# Designing a minibinder for holo-[acyl-carrier-protein] synthase

The target is a bacterial holo-[acyl-carrier-protein] synthase.

Target sequence: MKAWTTMIIGIGTDIIEIERIAKSHRQYGNKFLTRIFTQEEIRYAMAKKNPYPSLAVRFAAKEALIKATREGKFHNFDWLEAAIDTQNNGVPHFRFQNALARFLENATVHVSLSHSQHYAAATVVIEKI

Starting minibinder: SEASEAERERDRERIRRKLDELRSAEPGDRPYRFEVDGETLEARSTREYIVLLEVALEVLDDQ

Co-folded model of the target and the binder:
């Protein structure tokens, strides 16, 4: 038996100004946040002195994920079906639920997050055996 | 007031039309601007723009 081979079936990246997330939160409050972020994600970000880098990078991660799934033509993306979970070691990891979880059940999804003072970025790679 | 409600109803209609348009279109990474209730909504992607319009519509419906 040959060693297994993985294929990259999608890649996506996204960059966003952190201030755009902050502005939307100032304008619309919790109505904005709860459309995009799970309660766990909000709780994590709001525990920080400045929550906006954490919120912005999670937004970028979900945008990057959408871009990475386009080749598979996933329909009806719901922002709340994906969440970034930071394990005890601080490494970001996606959790999925509902239709998105079923779509990705046989794939490995990698995510990398970064931010500077003003910008947040995320890259997502989807692999399948 | 009746004038303010008329303005809100016009804004709701504008938002509904834009949402229908965006939901039918191919998503993209491009700037969007929308003026409602004296505020400017700015977005960089179709999906971000849809979220902001849905929230704006919800706020107008609560008034």
């Amino acid at each position: 038996m040959k060693a297994w081979t993985t294929m990259i079936i999608g890649i996506g990246t996204d960059i966003i100004e952190i201030e755009r997330i902050a502005k939307s939160h100032r304008q619309y409050g919790n109505k904005f946040l709860t459309r995009i972020f799970t309660q766990e994600e909000i709780r994590y970000a709001m525990a920080k002195k400045n929550p906006y880098p954490s919120l912005a990078v999670r937004f970028a991660a979900k945008e990057a994920l959408i871009k990475a799934t386009r080749e598979g033509k996933f329909h009806n993306f719901d922002w709340l079906e994906a969440a970034i979970d930071t394990q005890n070691n601080g490494v970001p990891h996606f959790r999925f639920q509902n239709a998105l979880a079923r779509f990705l059940e046989n794939a490995t999804v990698h995510v990398s997050l970064s931010h500077s003072q003003h910008y947040a970025a995320a890259t997502v790679v989807i692999e399948k055996i | 007031s009746e004038a303010s409600e008329a303005e809100r109803e016009r804004d709701r209609e504008r938002i509904r039309r834009k949402l229908d348009e965006l939901r039918s279109a191919e998503p993209g990474d491009r700037p969007y601007r929308f003026e409602v209730d004296g505020e400017t909504l700015e977005a960089r992607s179709t999906r971000e723009y849809i979220v902001l319009l849905e929230v704006a519509l919800e706020v107008l419906d609560d008034q």

Every structure and binding effect described here is a computer prediction, not a measurement.

Design 1. S45P replaces a binder loop serine that hydrogen-bonds to the target's E63. With this substitution, the predicted verdict for binding is severe impairment, so the starting design stays the incumbent. No reliable binding pose emerges. Proline cannot donate a hydrogen bond and restricts the backbone, and either could be responsible.

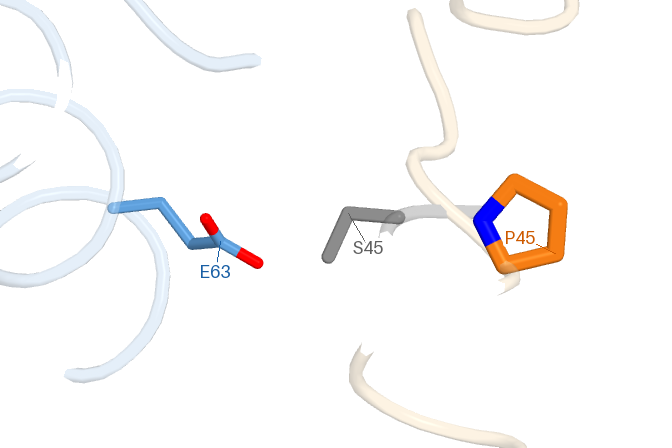
S45P overlaid on the earlier pose near target E63, with the old side chain gray, the new one orange and the target blue. The close-ups each come from a single predicted structure, whose polar contacts are dashed; the description keeps to bonds found in a majority of the models.

Design 2. E42D shortens a glutamate in the binder's second strand that only grazes target R20. For this binder, predicted association is strongly disfavored relative to the incumbent. Its placement becomes uncertain, which so marginal a contact does not explain.

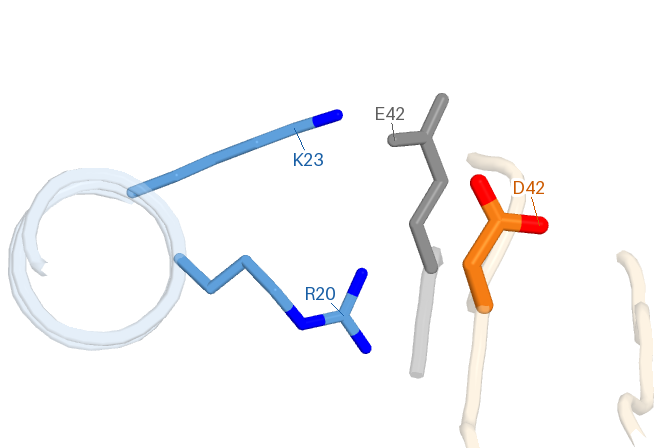
E42D with target R20 and K23.

Design 3. V59E puts an acid in the binder's second helix, where valine rests against target Y28 and K31. Modelled association seems to hold, and the incumbent stays. E59 keeps the Y28 contact and forms a salt bridge with K31, but the binder's E58 loses its own bridge to that lysine. One ion pair probably just replaces another.

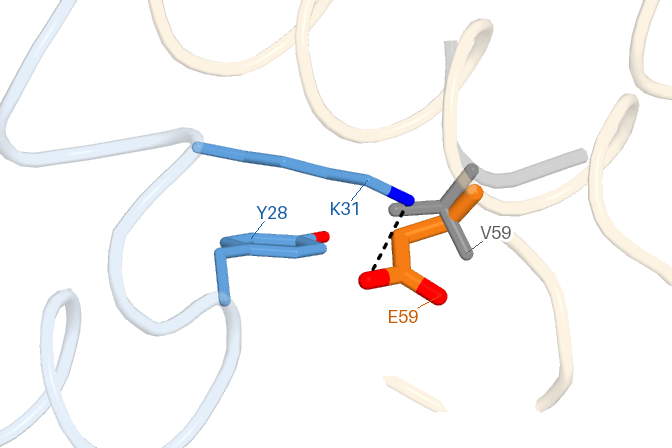
V59E with target Y28 and K31.

Design 4. R44W replaces a binder loop arginine that lies against target R20, positive charge beside positive charge. Once it is introduced, the predicted interaction weakens, and the substitution is dropped. The model finds no dependable pose. Tryptophan removes the like charge, but its rigid rings may be too bulky here.

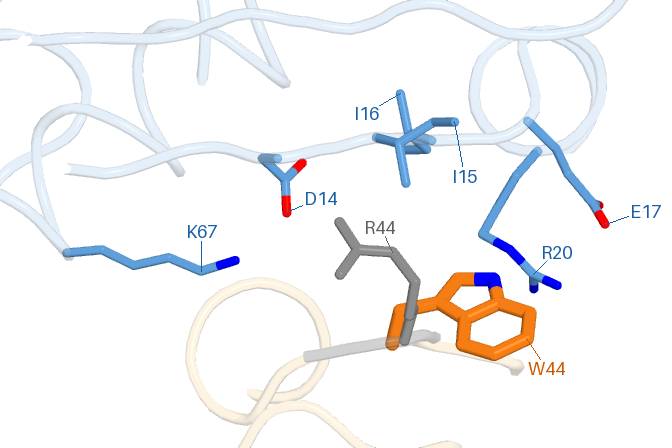
R44W with nearby target residues, including I16, E17 and R20.

Design 5. E48K reverses the charge of a second-helix binder residue that packs against target F59. It is predicted to be highly detrimental to binding relative to the incumbent. The binder has no convincing placement, perhaps because lysine brings a positive charge close to target R20.

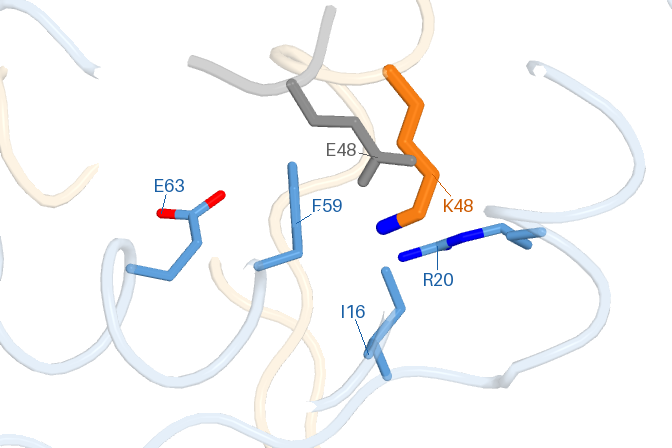
E48K overlaid on the earlier pose, with target I16, R20, F59 and E63.

Design 6. L41D changes a leucine in the binder's second strand that leans on target Y28. The computed verdict for binding is a large impairment, with no trustworthy pose. A short, charged aspartate is probably a poor substitute for a hydrophobic side chain against an aromatic ring.

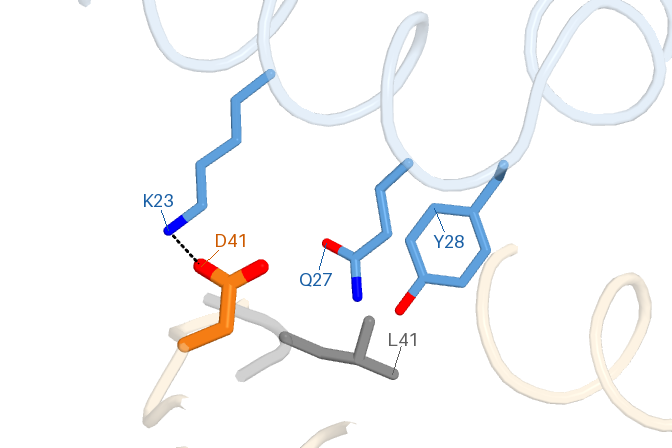
L41D with target K23, Q27 and Y28.

Design 7. E39K, E42D and V55A arrive together. The binder's E39 and E42 only brush target Q27 and R20, respectively, while its V55 packs against Y28, K31 and R35. Predicted association is disfavored relative to the incumbent, which stays. K39 meets Y28, D42 makes a salt bridge and a backbone hydrogen bond with R20, and A55 retains Y28 and K31 but loses R35. The binder's D29 also loses its bridge to target K67. E42D is a suspect given design 2, though this combination cannot assign blame.

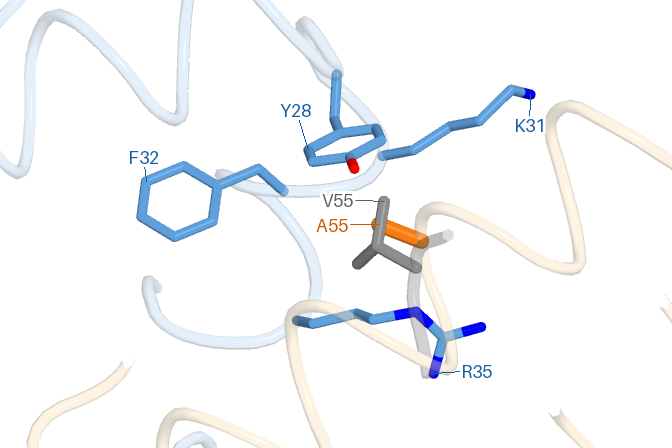
V55A with target Y28, K31, F32 and R35.

Design 8. E39N neutralizes the binder's strand glutamate that skims target Q27. Predicted association seems to hold, and the substitution is not kept. N39 packs against Q27, and the binder's D29 no longer sits near the like-charged target E63. Apparently these shifts count for little.

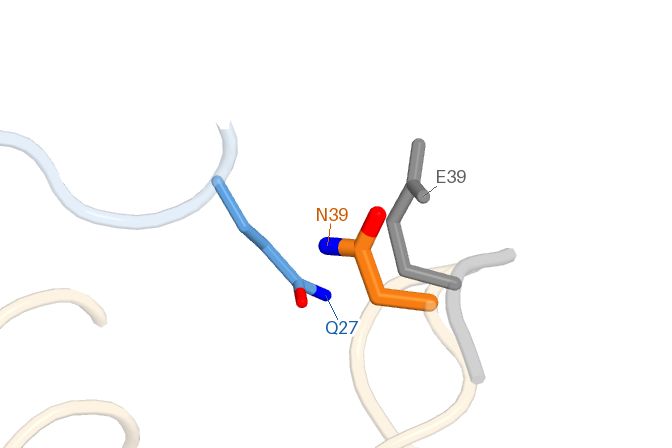
E39N with target Q27.

Design 9. S24A, R44T and V55A are combined. The binder's S24, in its first helix, has no lasting target contact, R44 lies against target R20, and V55 touches Y28, K31 and R35. Once all three are introduced, the predicted interaction strengthens, making this the new incumbent. A24 stays off the interface, T44 packs on R20, and A55 keeps Y28 and K31. The binder's T40 gains a backbone hydrogen bond to target K23 and its R47 reaches W79, although D29 loses its bridge to K67. Removing repulsion from R20 without adding bulk is a plausible benefit, but no single substitution can be credited.

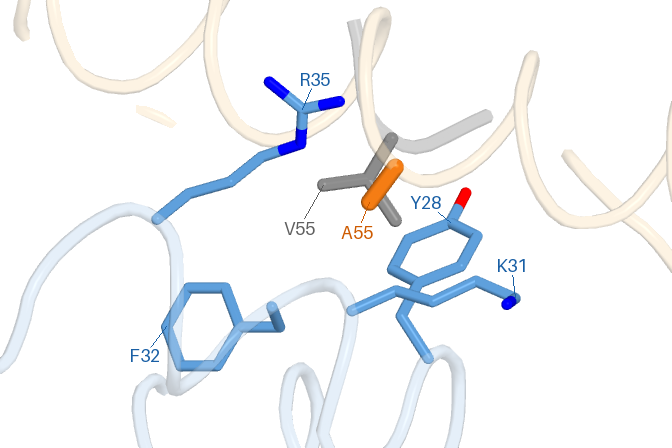
V55A with target Y28, K31, F32 and R35.

Design 10. A43E enlarges an alanine in the binder's second strand that scarcely contacts target R20. It is predicted to be very harmful to binding relative to the incumbent, and no credible pose results. An acid near arginine sounds attractive, but the position may lack room for it.

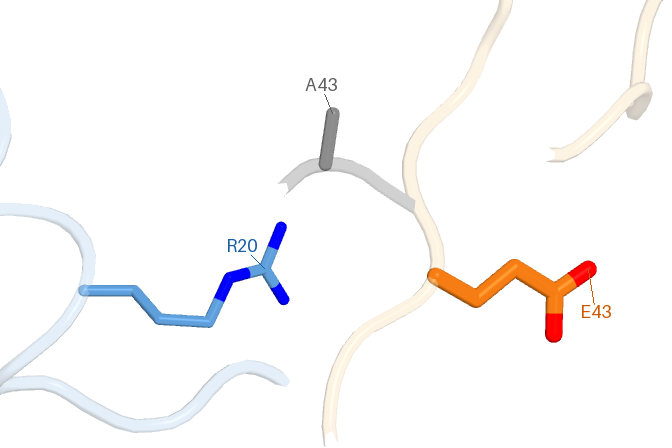
A43E overlaid on the earlier pose near target R20.

Design 11. E58R replaces a second-helix binder glutamate that packs on target K31 and forms a salt bridge with R35. The predicted verdict for binding is heavy impairment, and the incumbent stands. The pose becomes unreliable, probably because arginine gives up the bridge and faces two positive side chains.

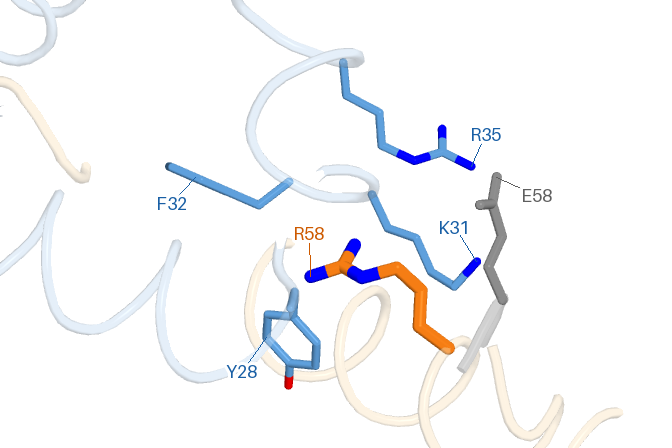
E58R overlaid on the earlier pose, with target Y28, K31, F32 and R35.

Design 12. E39K now comes alone, at a binder position that lightly touches target K23 and Q27. Predicted association is favored over the incumbent, and this design takes its place. K39 packs against Q27, and the binder's D29 gains contact with target K67. Asparagine also reached Q27 in design 8 without helping, so the contacts do not fully explain the gain.

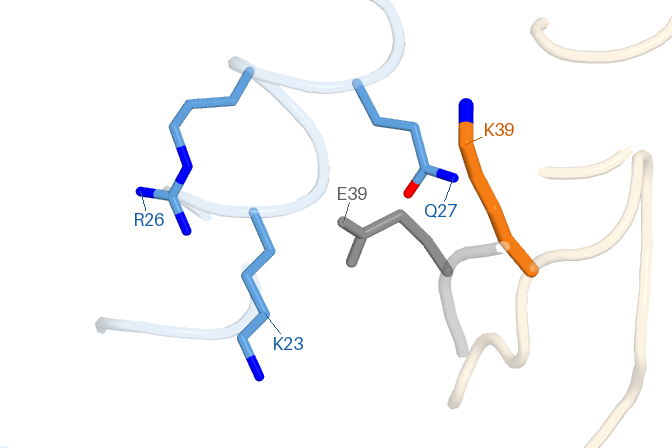
E39K with target K23, R26 and Q27.

Design 13. V59E returns in the updated binder, where V59 still rests on target Y28 and K31. Predicted association seems to improve, and the substitution is carried forward. E59 preserves both packing contacts and adds a salt bridge to K31. Unlike in design 3, the binder's E58 has no K31 bridge to lose, so the new one is probably a net gain.

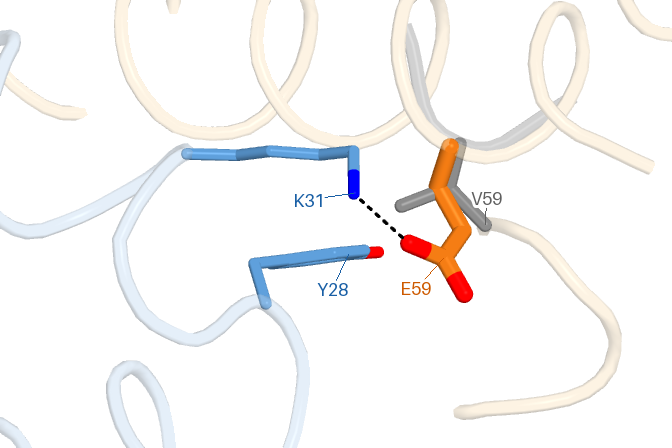
V59E with target Y28 and K31.

Design 14. A56I enlarges a second-helix binder alanine that sits against target Y28. Once it is introduced, the modelled interaction weakens sharply, and the incumbent stays. I56 still touches Y28, but the binder's L52 no longer does. The branched side chain may crowd the tyrosine and spoil the neighboring fit.

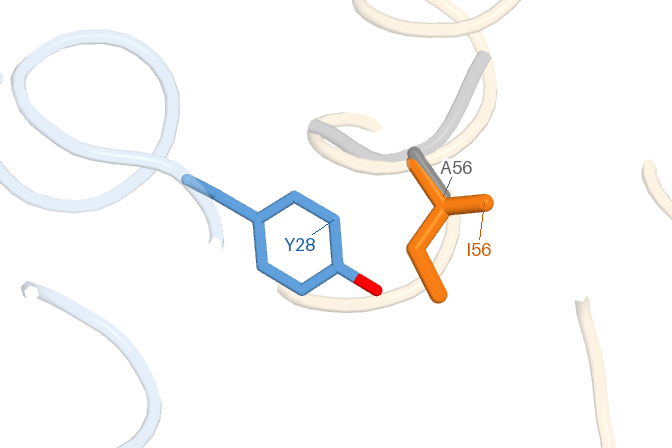
A56I with target Y28.

Design 15. D37E lengthens a binder loop aspartate that makes no persistent contact with the target. It is predicted to be neutral for binding and is not adopted. E37 makes no lasting contact either, and an unchanged charge outside the interface probably matters little.

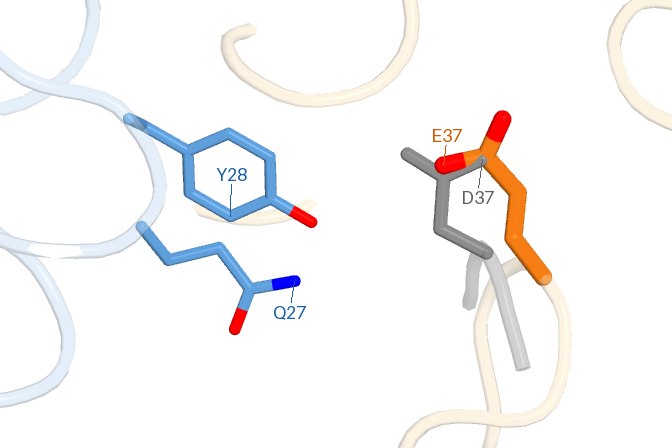
D37E with target Q27 and Y28.

Design 16. V51F, E58K and D62N all alter the binder's second helix. V51 nestles among target F32, R35, I36 and W79, E58 packs on K31 and pairs with R35, and D62 pairs with K31. The predicted verdict for binding is a large impairment, so the incumbent remains. No dependable pose is found. Phenylalanine may overfill the pocket, and the other substitutions remove acids facing positive residues, but their effects cannot be separated.

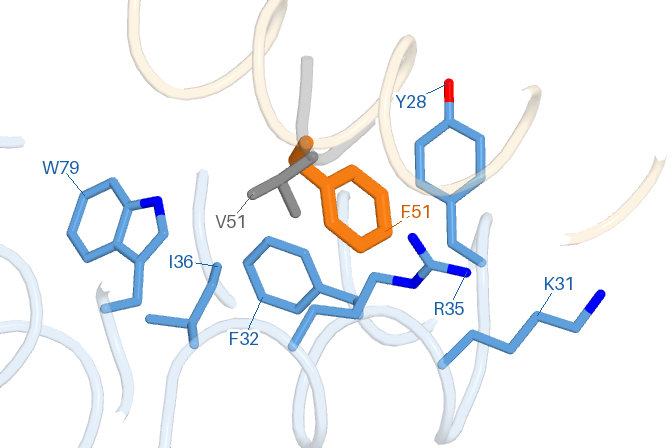
V51F with target Y28, K31, F32, R35, I36 and W79.

The best overall is design 13, which carries S24A, E39K, R44T, V55A and V59E. It has a confidently modelled interface and is predicted to bind far better than the starting design.

Final minibinder: SEASEAERERDRERIRRKLDELRAAEPGDRPYRFEVDGKTLEATSTREYIVLLEAALEELDDQ

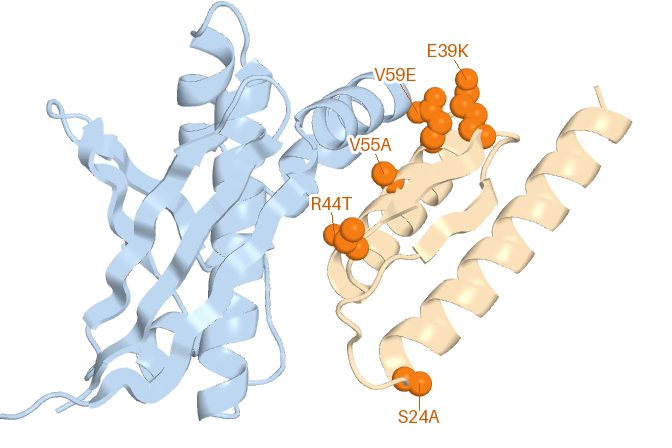
The final complex, with the target pale blue, the binder pale orange and side chains that differ from the start as orange spheres.

What does this target want? The predictions favor a binder whose second helix lays modest hydrophobic side chains against the target's aromatic surface. Binder V51 sits among F32, I36 and W79, while L52, A55, A56 and the strand residue L41 gather around Y28. Position 41 appears to need hydrophobic character, and position 56 a small side chain.

Around that core, the predictions favor acids facing the target's positive residues. In the final model, binder E54 and E58 pair with R35, E59 and D62 with K31, and E48 with R20. Binder S45 hydrogen-bonds to target E63, and R47 pairs with E63 while packing on I66, F77 and W79. Lysine is favored at binder position 39, and compact, neutral threonine suits position 44, though it was tried only in combination.

The predictions argue against positive charge at binder positions 48 and 58, proline at 45, aspartate at 41 or 42, glutamate at 43, and bulky side chains at 44 and 56. They seem to reward a new salt bridge when the neighboring contacts survive it.